The target is the sulfur carrier subunit of molybdopterin synthase from Gilliamella, a small protein that delivers sulfur during molybdenum cofactor synthesis. The site considered here joins an acidic loop and its neighbouring strand with a helical patch bearing both positive and negative charges.

Target sequence: MNKIIFFAQIRELVEIDSIILDANQVSILELLEQLSKRGDRWALAFKERVILCAVNQVLVDSDYIIQAGDEIAFFPPVTGG

The binder is an antibody Fv with this starting sequence: VH: QITLKESGPTLVKPTQTLTLTCTVSGFSLTVYNVHWIRQPPGKALEWLGVIYNSGSTKYNAAFMSRLTITKDNSKNQVVLTMNNMDPVDTATYYCARTDQINAIFDYWGQGTLVTVSS VL: DIQMTQSPSSLSASVGDRVTITCKASQDVENFVAWYQQKPGKAPKLLIYDASNLETGVPDRFSGSGYGTDFTFTISSLQPEDIATYFCQQDFSISRTFGQGTKLEIK

Backbone model:
């Protein structure tokens, strides 16, 4: 099982801090596609913006293959003023 | 099955602090967000705030100076605290949860009328 | 805050009539509008979400439409049990706001 955590505008759009699902052996890209298809709020949150991903607090790209127990965080790029 | 129930005093005096408890059953507070909404007699619903499954909160700006929402996951309780009550705060207070997909209020408590009067 | 301006504030109609209620948002809320029925002494009951999606168990005489700022709720053929107050609500923002309601009565 994997814990998926949402930050900043992503959390605000989907209106949940985290979910738990089985994403073992799923790529980050595949996970993003699954999340975006959950409903209209999820499509808004994930399909038309740049999203960064960390696994166990280490930044990864979309090709990363999720392992059992991995904790995944999605967040927008942080921008200074 | 899935239920939410508001409990607490039905009469408070001006300036007093209101404390309401929402007791939930059939779902986990570690998974679902719970909101507080009120309705003054004959008026529109007003959203007060939310406590997220993580325990983070967000409040309506109009109330945030006197509003606190807390929870105890093990007791299945979400608690609303509202300071400095005024007769205009007389309303039916509801707790409700949102579903994880559409963020719609899929289950509501029955509501509890709180009257603020001397 | 996103304001939801609902009209009319009250409405009388006969059984079998087509009833239309409108809601205008003060800013673009896309399709994130819900419609509720509320009977005296009861919590609101969700009828329509995301502007046009009928909630499970809700009769198909209820419908909704709209995108952006202008939203419409329709009862195609009014029934006696539809006496209630009807509200729109935006849930584009976490800070939900509700229309003032339309009190529907039977002539």
């Amino acid at each position: 099982m994997n814990k998926i955590i949402f930050f900043a505008q992503i959390r605000e759009l989907v209106e949940i801090d985290s979910i738990i699902l089985d994403a073992n052996q799923v790529s980050i890209l595949e996970l993003l596609e699954q999340l975006s298809k959950r409903g209209d709020r999820w499509a808004l949150a994930f399909k038309e913006r740049v999203i960064l991903c960390a696994v166990n607090q280490v930044l990864v790209d979309s090709d990363y293959i999720i392992q059992a127990g991995d904790e995944i965080a999605f967040f927008p790029p942080v921008t200074g003023g | 099955q899935i239920t939410l129930k508001e409990s607490g005093p039905t009469l408070v005096k001006p300036t007093q602090t209101l404390t309401l408890t929402c007791t939930v059953s059939g779902f986990s507070l570690t998974v679902y967000n719970v909101h507080w909404i009120r309705q003054p007699p004959g008026k529109a619903l007003e959203w007060l705030g939310v406590i997220y499954n993580s325990g983070s909160t967000k409040y309506n700006a109009a109330f945030m100076s006197r509003l606190t929402i807390t929870k105890d996951n093990s007791k299945n309780q979400v608690v609303l605290t509202m300071n400095n009550m005024d007769p205009v705060d007389t309303a039916t207070y509801y707790c409700a949860r949102t579903d994880q997909i559409n963020a719609i209020f899929d289950y509501w408590g029955q509501g509890t009328l709180v009257t603020v009067s001397s | 805050d996103i304001q939801m301006t609902q009209s009319p504030s009250s409405l009388s109609a006969s059984v079998g009539d087509r009833v239309t209620i409108t809601c205008k948002a003060s800013q673009d809320v896309e399709n994130f509008v819900a419609w509720y029925q509320q009977k005296p002494g009861k919590a609101p009951k969700l009828l329509i979400y995301d502007a046009s999606n009928l909630e499970t168990g809700v009769p198909d005489r209820f419908s909704g439409s709209g995108y952006g700022t202008d939203f419409t709720f329709t009862i195609s053929s009014l029934q006696p049990e539809d006496i209630a107050t009807y509200f729109c609500q935006q849930d584009f923002s976490i800070s939900r706001t509700f229309g003032q309601g339309t009190k529907l009565e039977i002539k």

Residues are numbered sequentially along each chain, without an antibody numbering scheme. Every structure and binding outcome here is a computational prediction, and none has been measured.

At the start, target Glu15 receives a backbone hydrogen bond from heavy Asn33 and forms a salt bridge with light Arg96. Heavy CDR2 lies along target Glu15 to Ser18, while heavy CDR3 reaches from target Ile16 across to Arg38 and Trp42. The light chain also meets target Asp40 and Arg41. Each variant is built on the best design so far, called the baseline, and judged against it.

The first variant combines light Phe32Tyr and Arg96Gln, and by the model it is much less likely to bind. In the baseline, light Phe32 rests against target Asp40 and Arg41, and light Arg96 pairs with target Glu15. Tyrosine adds a hydroxyl at the first spot, and glutamine removes the charge at the second. Either could matter, but the variant has no reliable predicted placement to inspect.

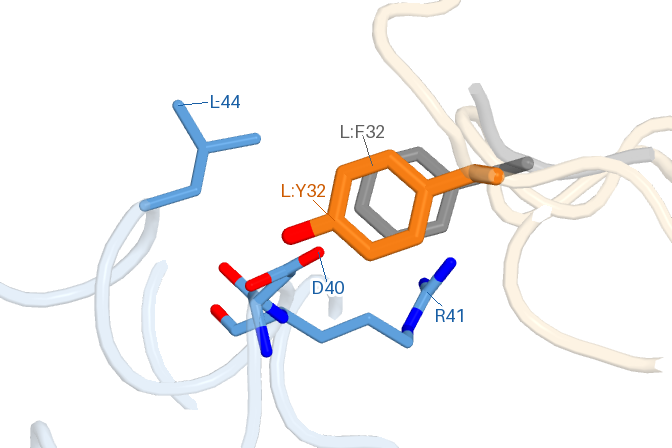
Light Phe32Tyr beside target Asp40, Arg41 and Leu44, with the old side chain gray, the new one orange and target residues blue. The close-ups each come from a single predicted structure, whose polar contacts are dashed; a bond that most other predictions lack is treated as absent in the text.

Light Phe32Glu, made alone, leaves the design far less likely to bind in the prediction. Glutamate might seem a natural partner for target Arg41, but it gives up the ring's broad surface and brings a negative charge toward target Asp40. That explanation is an inference, since the model cannot settle on a complex.

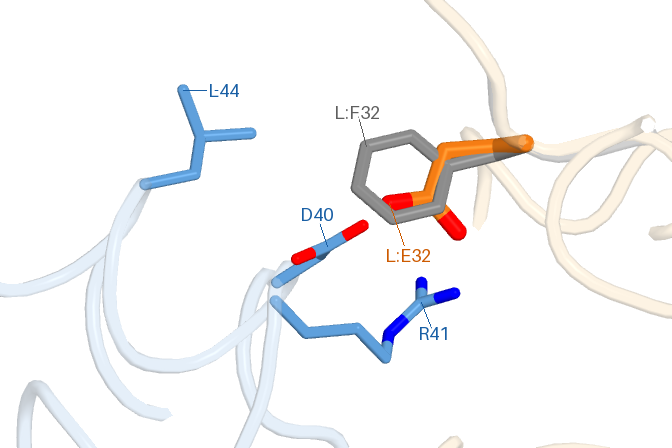
Light Phe32Glu laid onto the baseline pose, with target Asp40, Arg41 and Leu44.

With heavy Ile101His and light Phe32Glu, Asp91Glu and Arg96Asn, modelled binding becomes much less likely. The changes alter the side chain lying against target Arg38, lengthen the acid paired with target Arg41 and remove the charge facing target Glu15. No dependable pose emerges. Because light Phe32Glu is so costly alone, little can be learned about the other three.

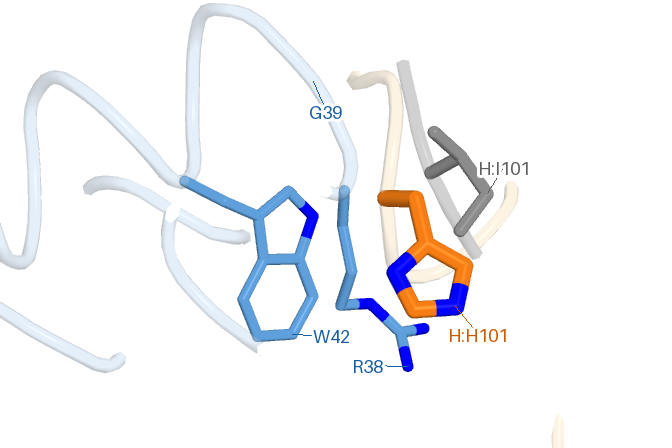
Heavy Ile101His superimposed on the baseline pose, near target Arg38, Gly39 and Trp42.

A variant carrying heavy Val31Met, Asn102Trp and Ala103Lys plus light Asn31His is far less likely to bind, by the model. Originally, heavy Val31 and Asn102 only graze the target, heavy Ala103 fits against target Glu15 and Arg41, and light Asn31 hydrogen-bonds to target Asp40. Every replacement is larger, so crowding is plausible, although the predicted complex is too uncertain to show it.

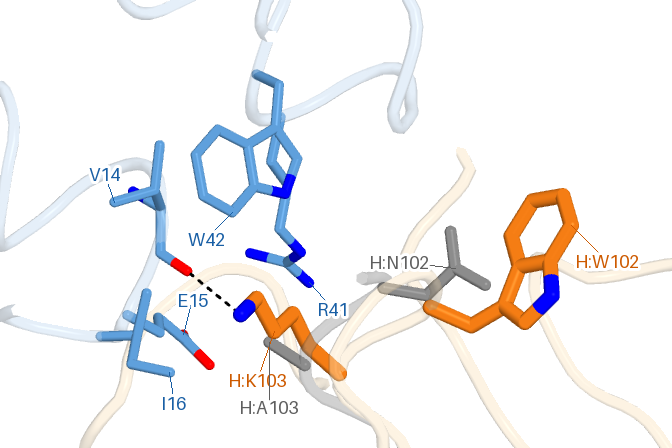
Heavy Ala103Lys and Asn102Trp with target Glu15, Ile16, Arg41 and Trp42.

Pairing heavy Asn33Arg with light Asp50Gly makes predicted binding less likely. The arginine keeps the hydrogen bond to the backbone of target Glu15 and adds packing against Glu15 and Ile16. The glycine removes a negative charge near target Asp40 and makes no lasting contact. Both look reasonable, so the contacts do not explain the decline.

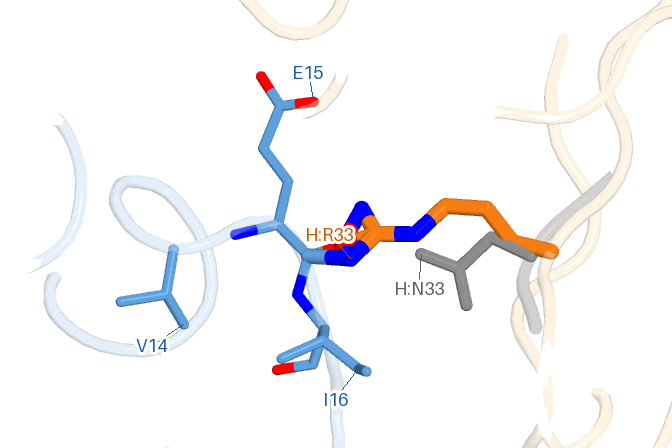
Heavy Asn33Arg beside target Val14, Glu15 and Ile16.

The single change heavy Ile101Ala gives a design the model finds less likely to bind. Its backbone hydrogen bond to target Trp42 survives, and heavy Gln100 gains one too, but alanine no longer reaches target Arg38. Arginine has a long hydrocarbon stem that a nonpolar side chain can cover, and losing that packing probably accounts for the cost.

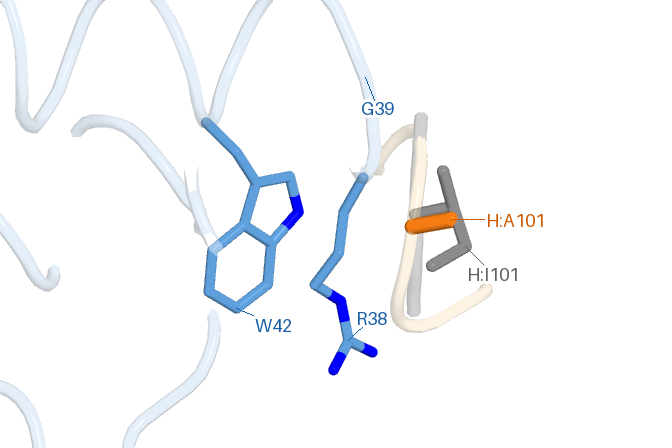
Heavy Ile101Ala with target Arg38, Gly39 and Trp42.

Heavy Tyr52Phe and Ser54Gln come next, with light Asn31Ser and Phe32Glu, and binding is predicted to be much less likely. The heavy chain actually adds contacts, including ones to target Arg11 and Ser18, while light Ser31 loses the hydrogen bond to target Asp40. Light Glu32 forms a salt bridge with target Arg41 but also sits near the like charge of Asp40. This supports the suspected repulsion without isolating it.

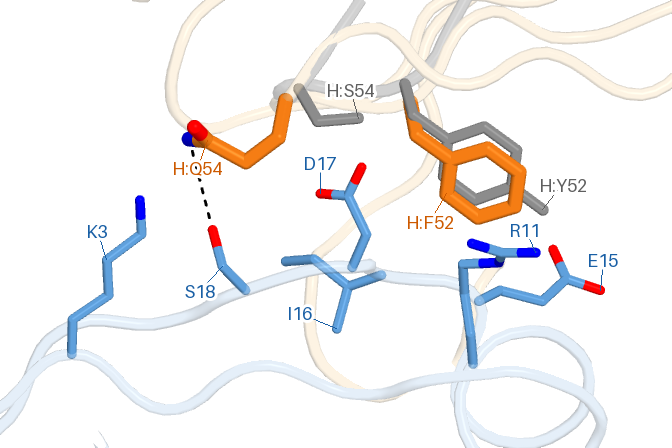
Heavy Tyr52Phe and Ser54Gln near target Arg11 and Glu15 through Ser18.

After heavy Ala103Tyr alone, the design is far less likely to bind, according to the model. Alanine's methyl group nestles against target Glu15 and Arg41, where the two halves of the site meet. The tyrosine variant finds no convincing placement, which suggests there is too little room for a ring.

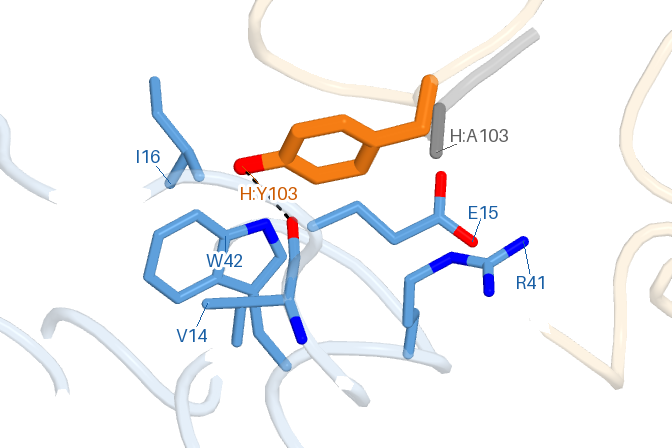
Heavy Ala103Tyr among target Val14, Glu15, Ile16, Arg41 and Trp42.

Light Phe32Ser, Asp91Arg, Phe92Arg and Arg96Met together make binding much less likely in the model. They remove the ring covering target Arg41 and the charges that formed salt bridges with target Arg41 and Glu15. They also put two arginines at positions facing that target arginine. Repulsion and lost packing are sensible guesses, with no trustworthy pose to confirm them.

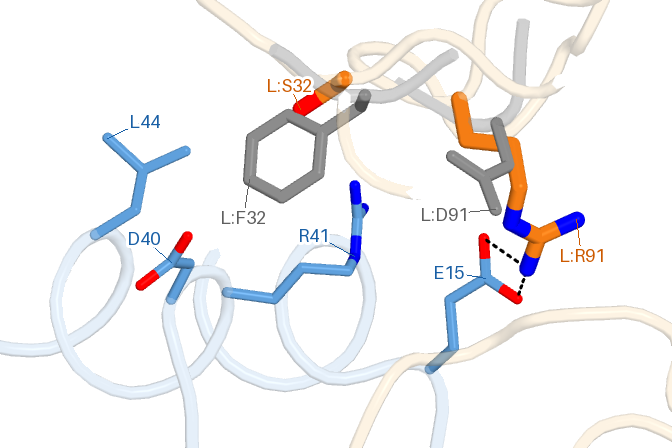
Light Phe32Ser and Asp91Arg with target Glu15, Asp40, Arg41 and Leu44.

For heavy Val31Glu and Asn53Thr with light Asp50Ser and Arg96Asn, the prediction is a design far less likely to bind. Heavy Asn53 had hydrogen-bonded to target Ser18, and light Arg96 had balanced target Glu15. Disturbing both while adding an acid near an acidic loop may be too much, but the new contacts cannot be reliably determined.

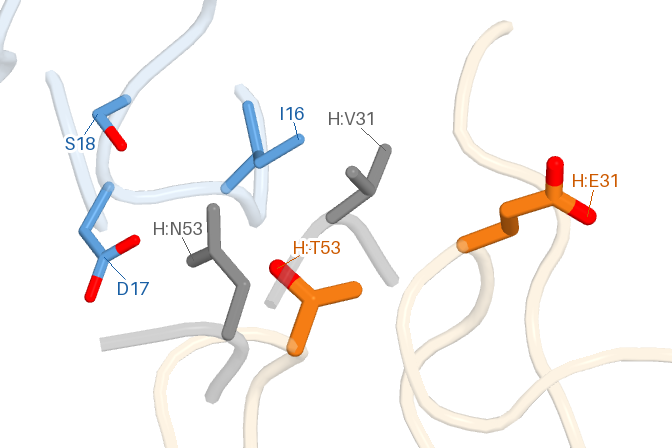
Heavy Asn53Thr and Val31Glu beside target Ile16, Asp17 and Ser18.

The single change heavy Tyr52Thr gives a design that is more likely to bind, by the model. Tyrosine spread across target Glu15, Ile16 and Asp17, whereas threonine concentrates on Asp17, packing against it and adding a hydrogen bond. A short, well-placed hydroxyl seems to suit this polar stretch better than broad aromatic coverage. This variant becomes the baseline.

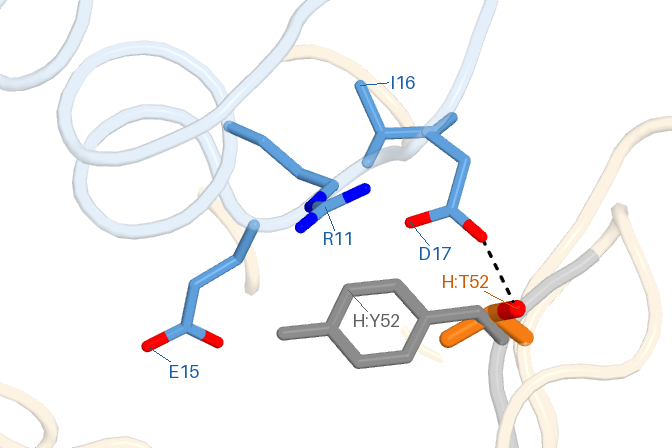
Heavy Tyr52Thr with target Arg11, Glu15, Ile16 and Asp17.

Heavy Thr52Ser, Gln100Ile, Ile101Asp and Asn102Thr make the new baseline less likely to bind in the prediction. Serine keeps the hydrogen bond to target Asp17 but loses the packing. Heavy Ile100 merely brushes several residues, where glutamine rested on target Ile16. Heavy Asp101 adds a salt bridge to target Arg38, and heavy Thr102 retains the baseline's backbone bond to target Arg41. The lost packing may outweigh the added charge pair.

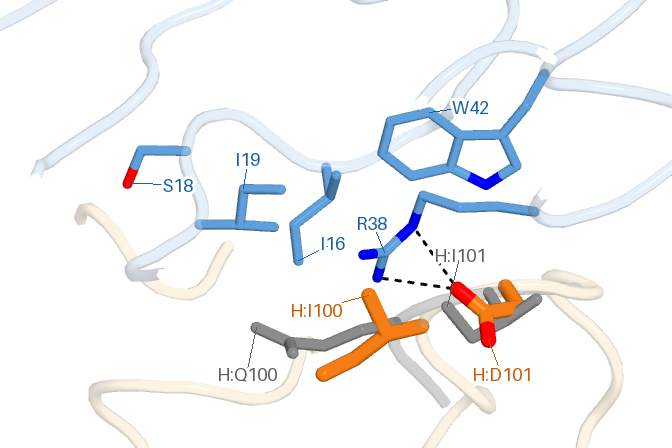
Heavy Gln100Ile and Ile101Asp near target Ile16, Ile19, Arg38 and Trp42.

With light Phe32Glu and Ile94His, the model considers binding far less likely. In this baseline, light Phe32 covers target Leu44 as well as Asp40 and Arg41, and light Ile94 lies against target Glu15. The variant yields no credible complex. That fits the earlier results for light Phe32Glu and leaves the histidine's effect unknown.

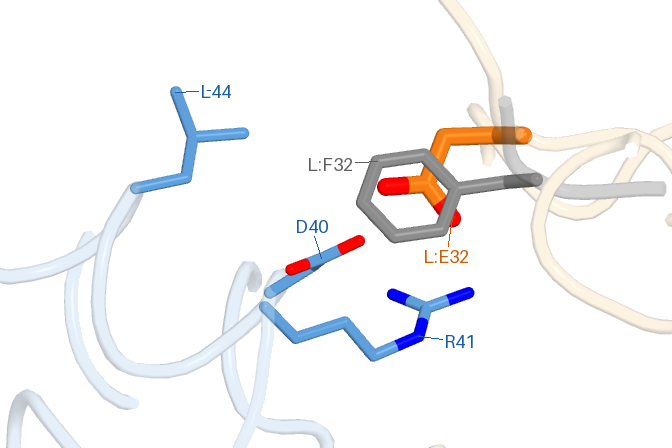
Light Phe32Glu beside target Asp40, Arg41 and Leu44.

Combining heavy Gln100Ile with light Ile94Lys produces a variant much less likely to bind, by the model. The original residues pack against target Ile16 and Glu15, respectively. Lysine could in principle pair with that glutamate, but no firm pose shows it doing so. An opposite charge nearby is no guarantee of a useful salt bridge.

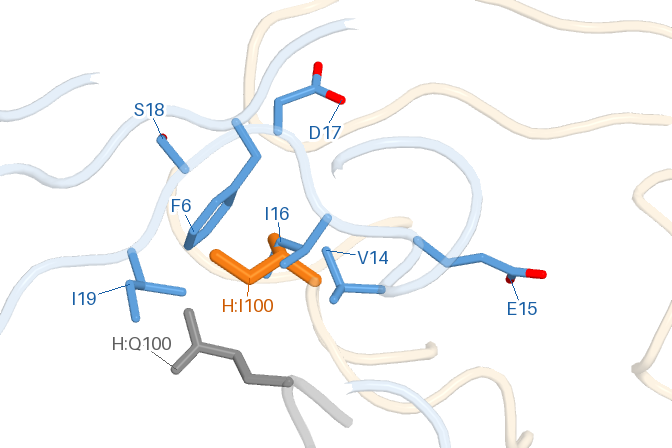
Heavy Gln100Ile laid onto the baseline pose, with target Phe6 and Val14 through Ile19.

When heavy Gln100Ile is paired with heavy Ile101Asp, predicted binding is less likely. The aspartate again forms a salt bridge with target Arg38 while preserving the packing there and the backbone bond to target Trp42. The isoleucine makes only glancing contacts, including with target Ile16. That looser fit is one suspect, and the cost of stripping water from the aspartate is another.

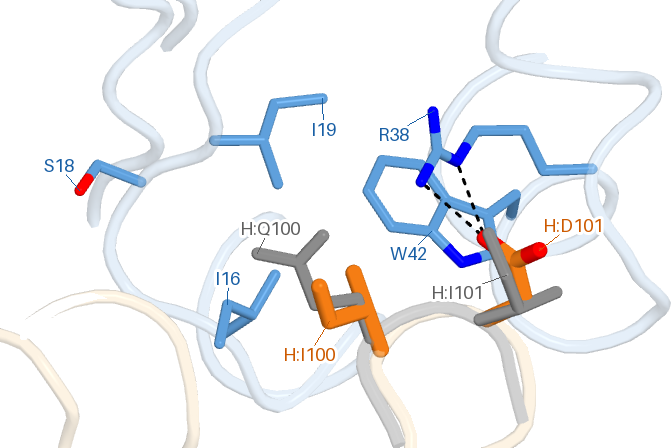
Heavy Gln100Ile and Ile101Asp with target Ile16, Ser18, Ile19, Arg38 and Trp42.

A variant carrying heavy Ser54Gly and Thr98Ala plus light Asp91His and Phe92Leu is more likely to bind, in the model's estimate. Heavy Gly54 bonds to target Asp17 through its backbone, while heavy position 98 has no stable target contact before or after. Light His91 gives up the salt bridge to target Arg41 but keeps its backbone hydrogen bond, and light Leu92 adds another to the same arginine.

Nearby, heavy Gln100 gains contacts with target Ile19 and Arg38, and light Ile94 gains a backbone bond to target Glu15. Target Arg41 is no longer close to the like charge of light Arg96, though it loses its bond to heavy Asn102. The loops may simply seat better, and no single change can take the credit. All four enter the baseline.

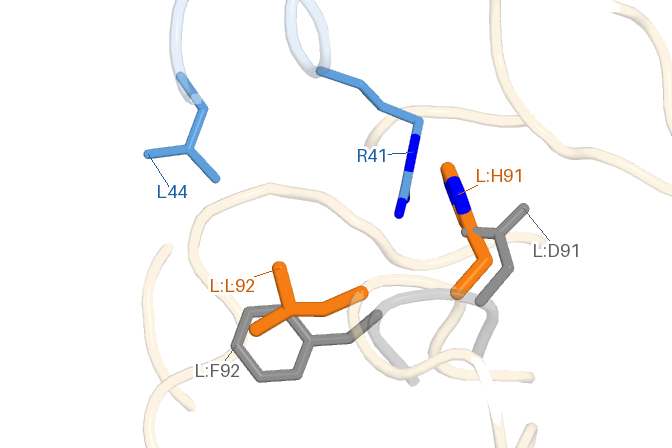
Light Asp91His and Phe92Leu beside target Arg41 and Leu44.

Light Glu30Leu and Ser95Pro together make modelled binding more likely. Glutamate scarcely reached target Leu44, whereas leucine packs against it, matching one nonpolar side chain with another. Proline makes no persistent target contact but may restrain light CDR3. Some earlier shifts reverse: heavy Asn102 regains its bond to target Arg41, light Arg96 again approaches that arginine, and the new packing on target Ile19 and backbone bond to target Glu15 disappear. Either change could supply the benefit, and both are carried forward.

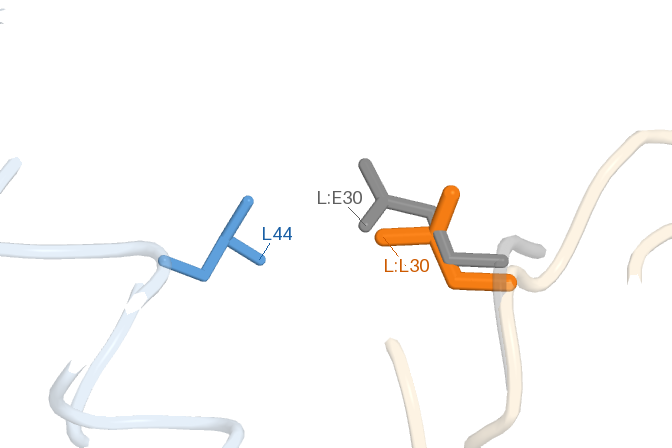
Light Glu30Leu with target Leu44.

With heavy Val31Ile, Thr52Tyr and Ile101Tyr plus light Arg96Tyr, the design is much less likely to bind, by the model. Heavy positions 31 and 101 keep their contacts. Heavy Tyr52 trades the hydrogen bond to target Asp17 for one to Glu15, undoing an earlier favorable change. Light Tyr96 offers target Glu15 a hydrogen bond in place of a salt bridge, and heavy Asn102 loses its bond to target Arg41. These losses plausibly outweigh the relief of removing a positive charge near Arg41.

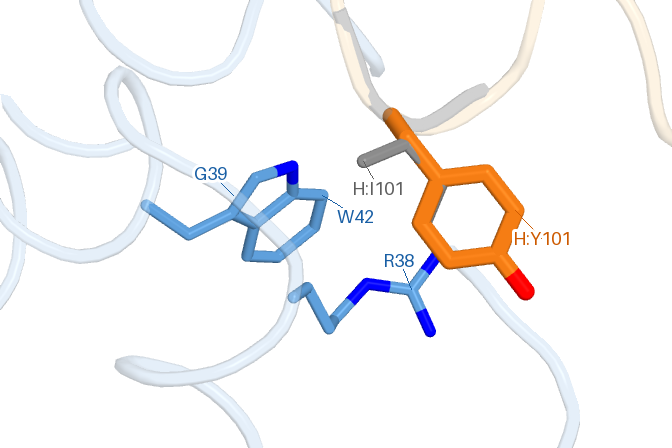
Heavy Ile101Tyr near target Arg38, Gly39 and Trp42.

The best design overall carries heavy Tyr52Thr, Ser54Gly and Thr98Ala with light Glu30Leu, Asp91His, Phe92Leu and Ser95Pro. The model is confident in its interface and finds it far more likely to bind than the starting design.

Final sequence: VH: QITLKESGPTLVKPTQTLTLTCTVSGFSLTVYNVHWIRQPPGKALEWLGVITNGGSTKYNAAFMSRLTITKDNSKNQVVLTMNNMDPVDTATYYCARADQINAIFDYWGQGTLVTVSS VL: DIQMTQSPSSLSASVGDRVTITCKASQDVLNFVAWYQQKPGKAPKLLIYDASNLETGVPDRFSGSGYGTDFTFTISSLQPEDIATYFCQQHLSIPRTFGQGTKLEIK

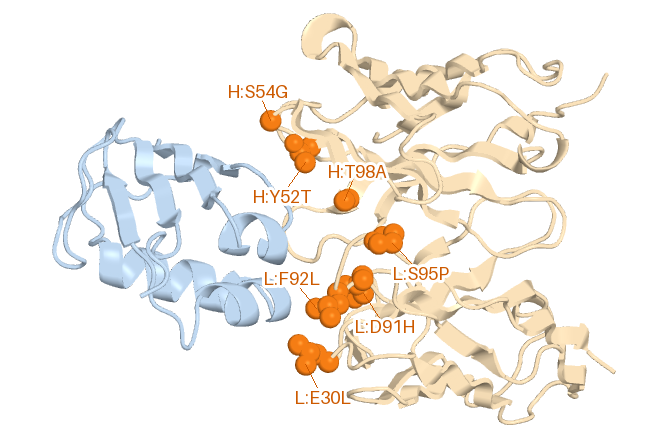
The whole final complex, with the target pale blue, the binder pale orange and side chains that differ from the start as orange spheres.

Along the target's acidic stretch, the predictions favor compact hydrogen-bonding residues supported by positive charges. Heavy Thr52 at target Asp17 is the clearest case, because it was tested alone. Heavy Asn33, Asn53 and Gly54 extend the hydrogen bonding, while heavy Lys58 and light Arg96 pair with target Glu12 and Glu15, respectively. Every variant replacing light Arg96 fares much worse, though always alongside other changes.

On the helical patch, the predictions favor nonpolar packing and backbone hydrogen bonds, despite the target's many charges. That means heavy Ile101 on target Arg38, the ring of light Phe32 across target Asp40, Arg41 and Leu44, and probably light Leu30 on Leu44. Target Arg41 is held by the backbones of heavy Asn102 and light His91 and Leu92, with small heavy Ala103 alongside.

The predictions argue against an acid at light 32, bulk at heavy 103, trimming heavy Ile101 to alanine and, less certainly, isoleucine at heavy 100. New salt bridges to the target's arginines appear only in variants that do worse, so the modelled evidence favors preserving close fit over adding a charge pair.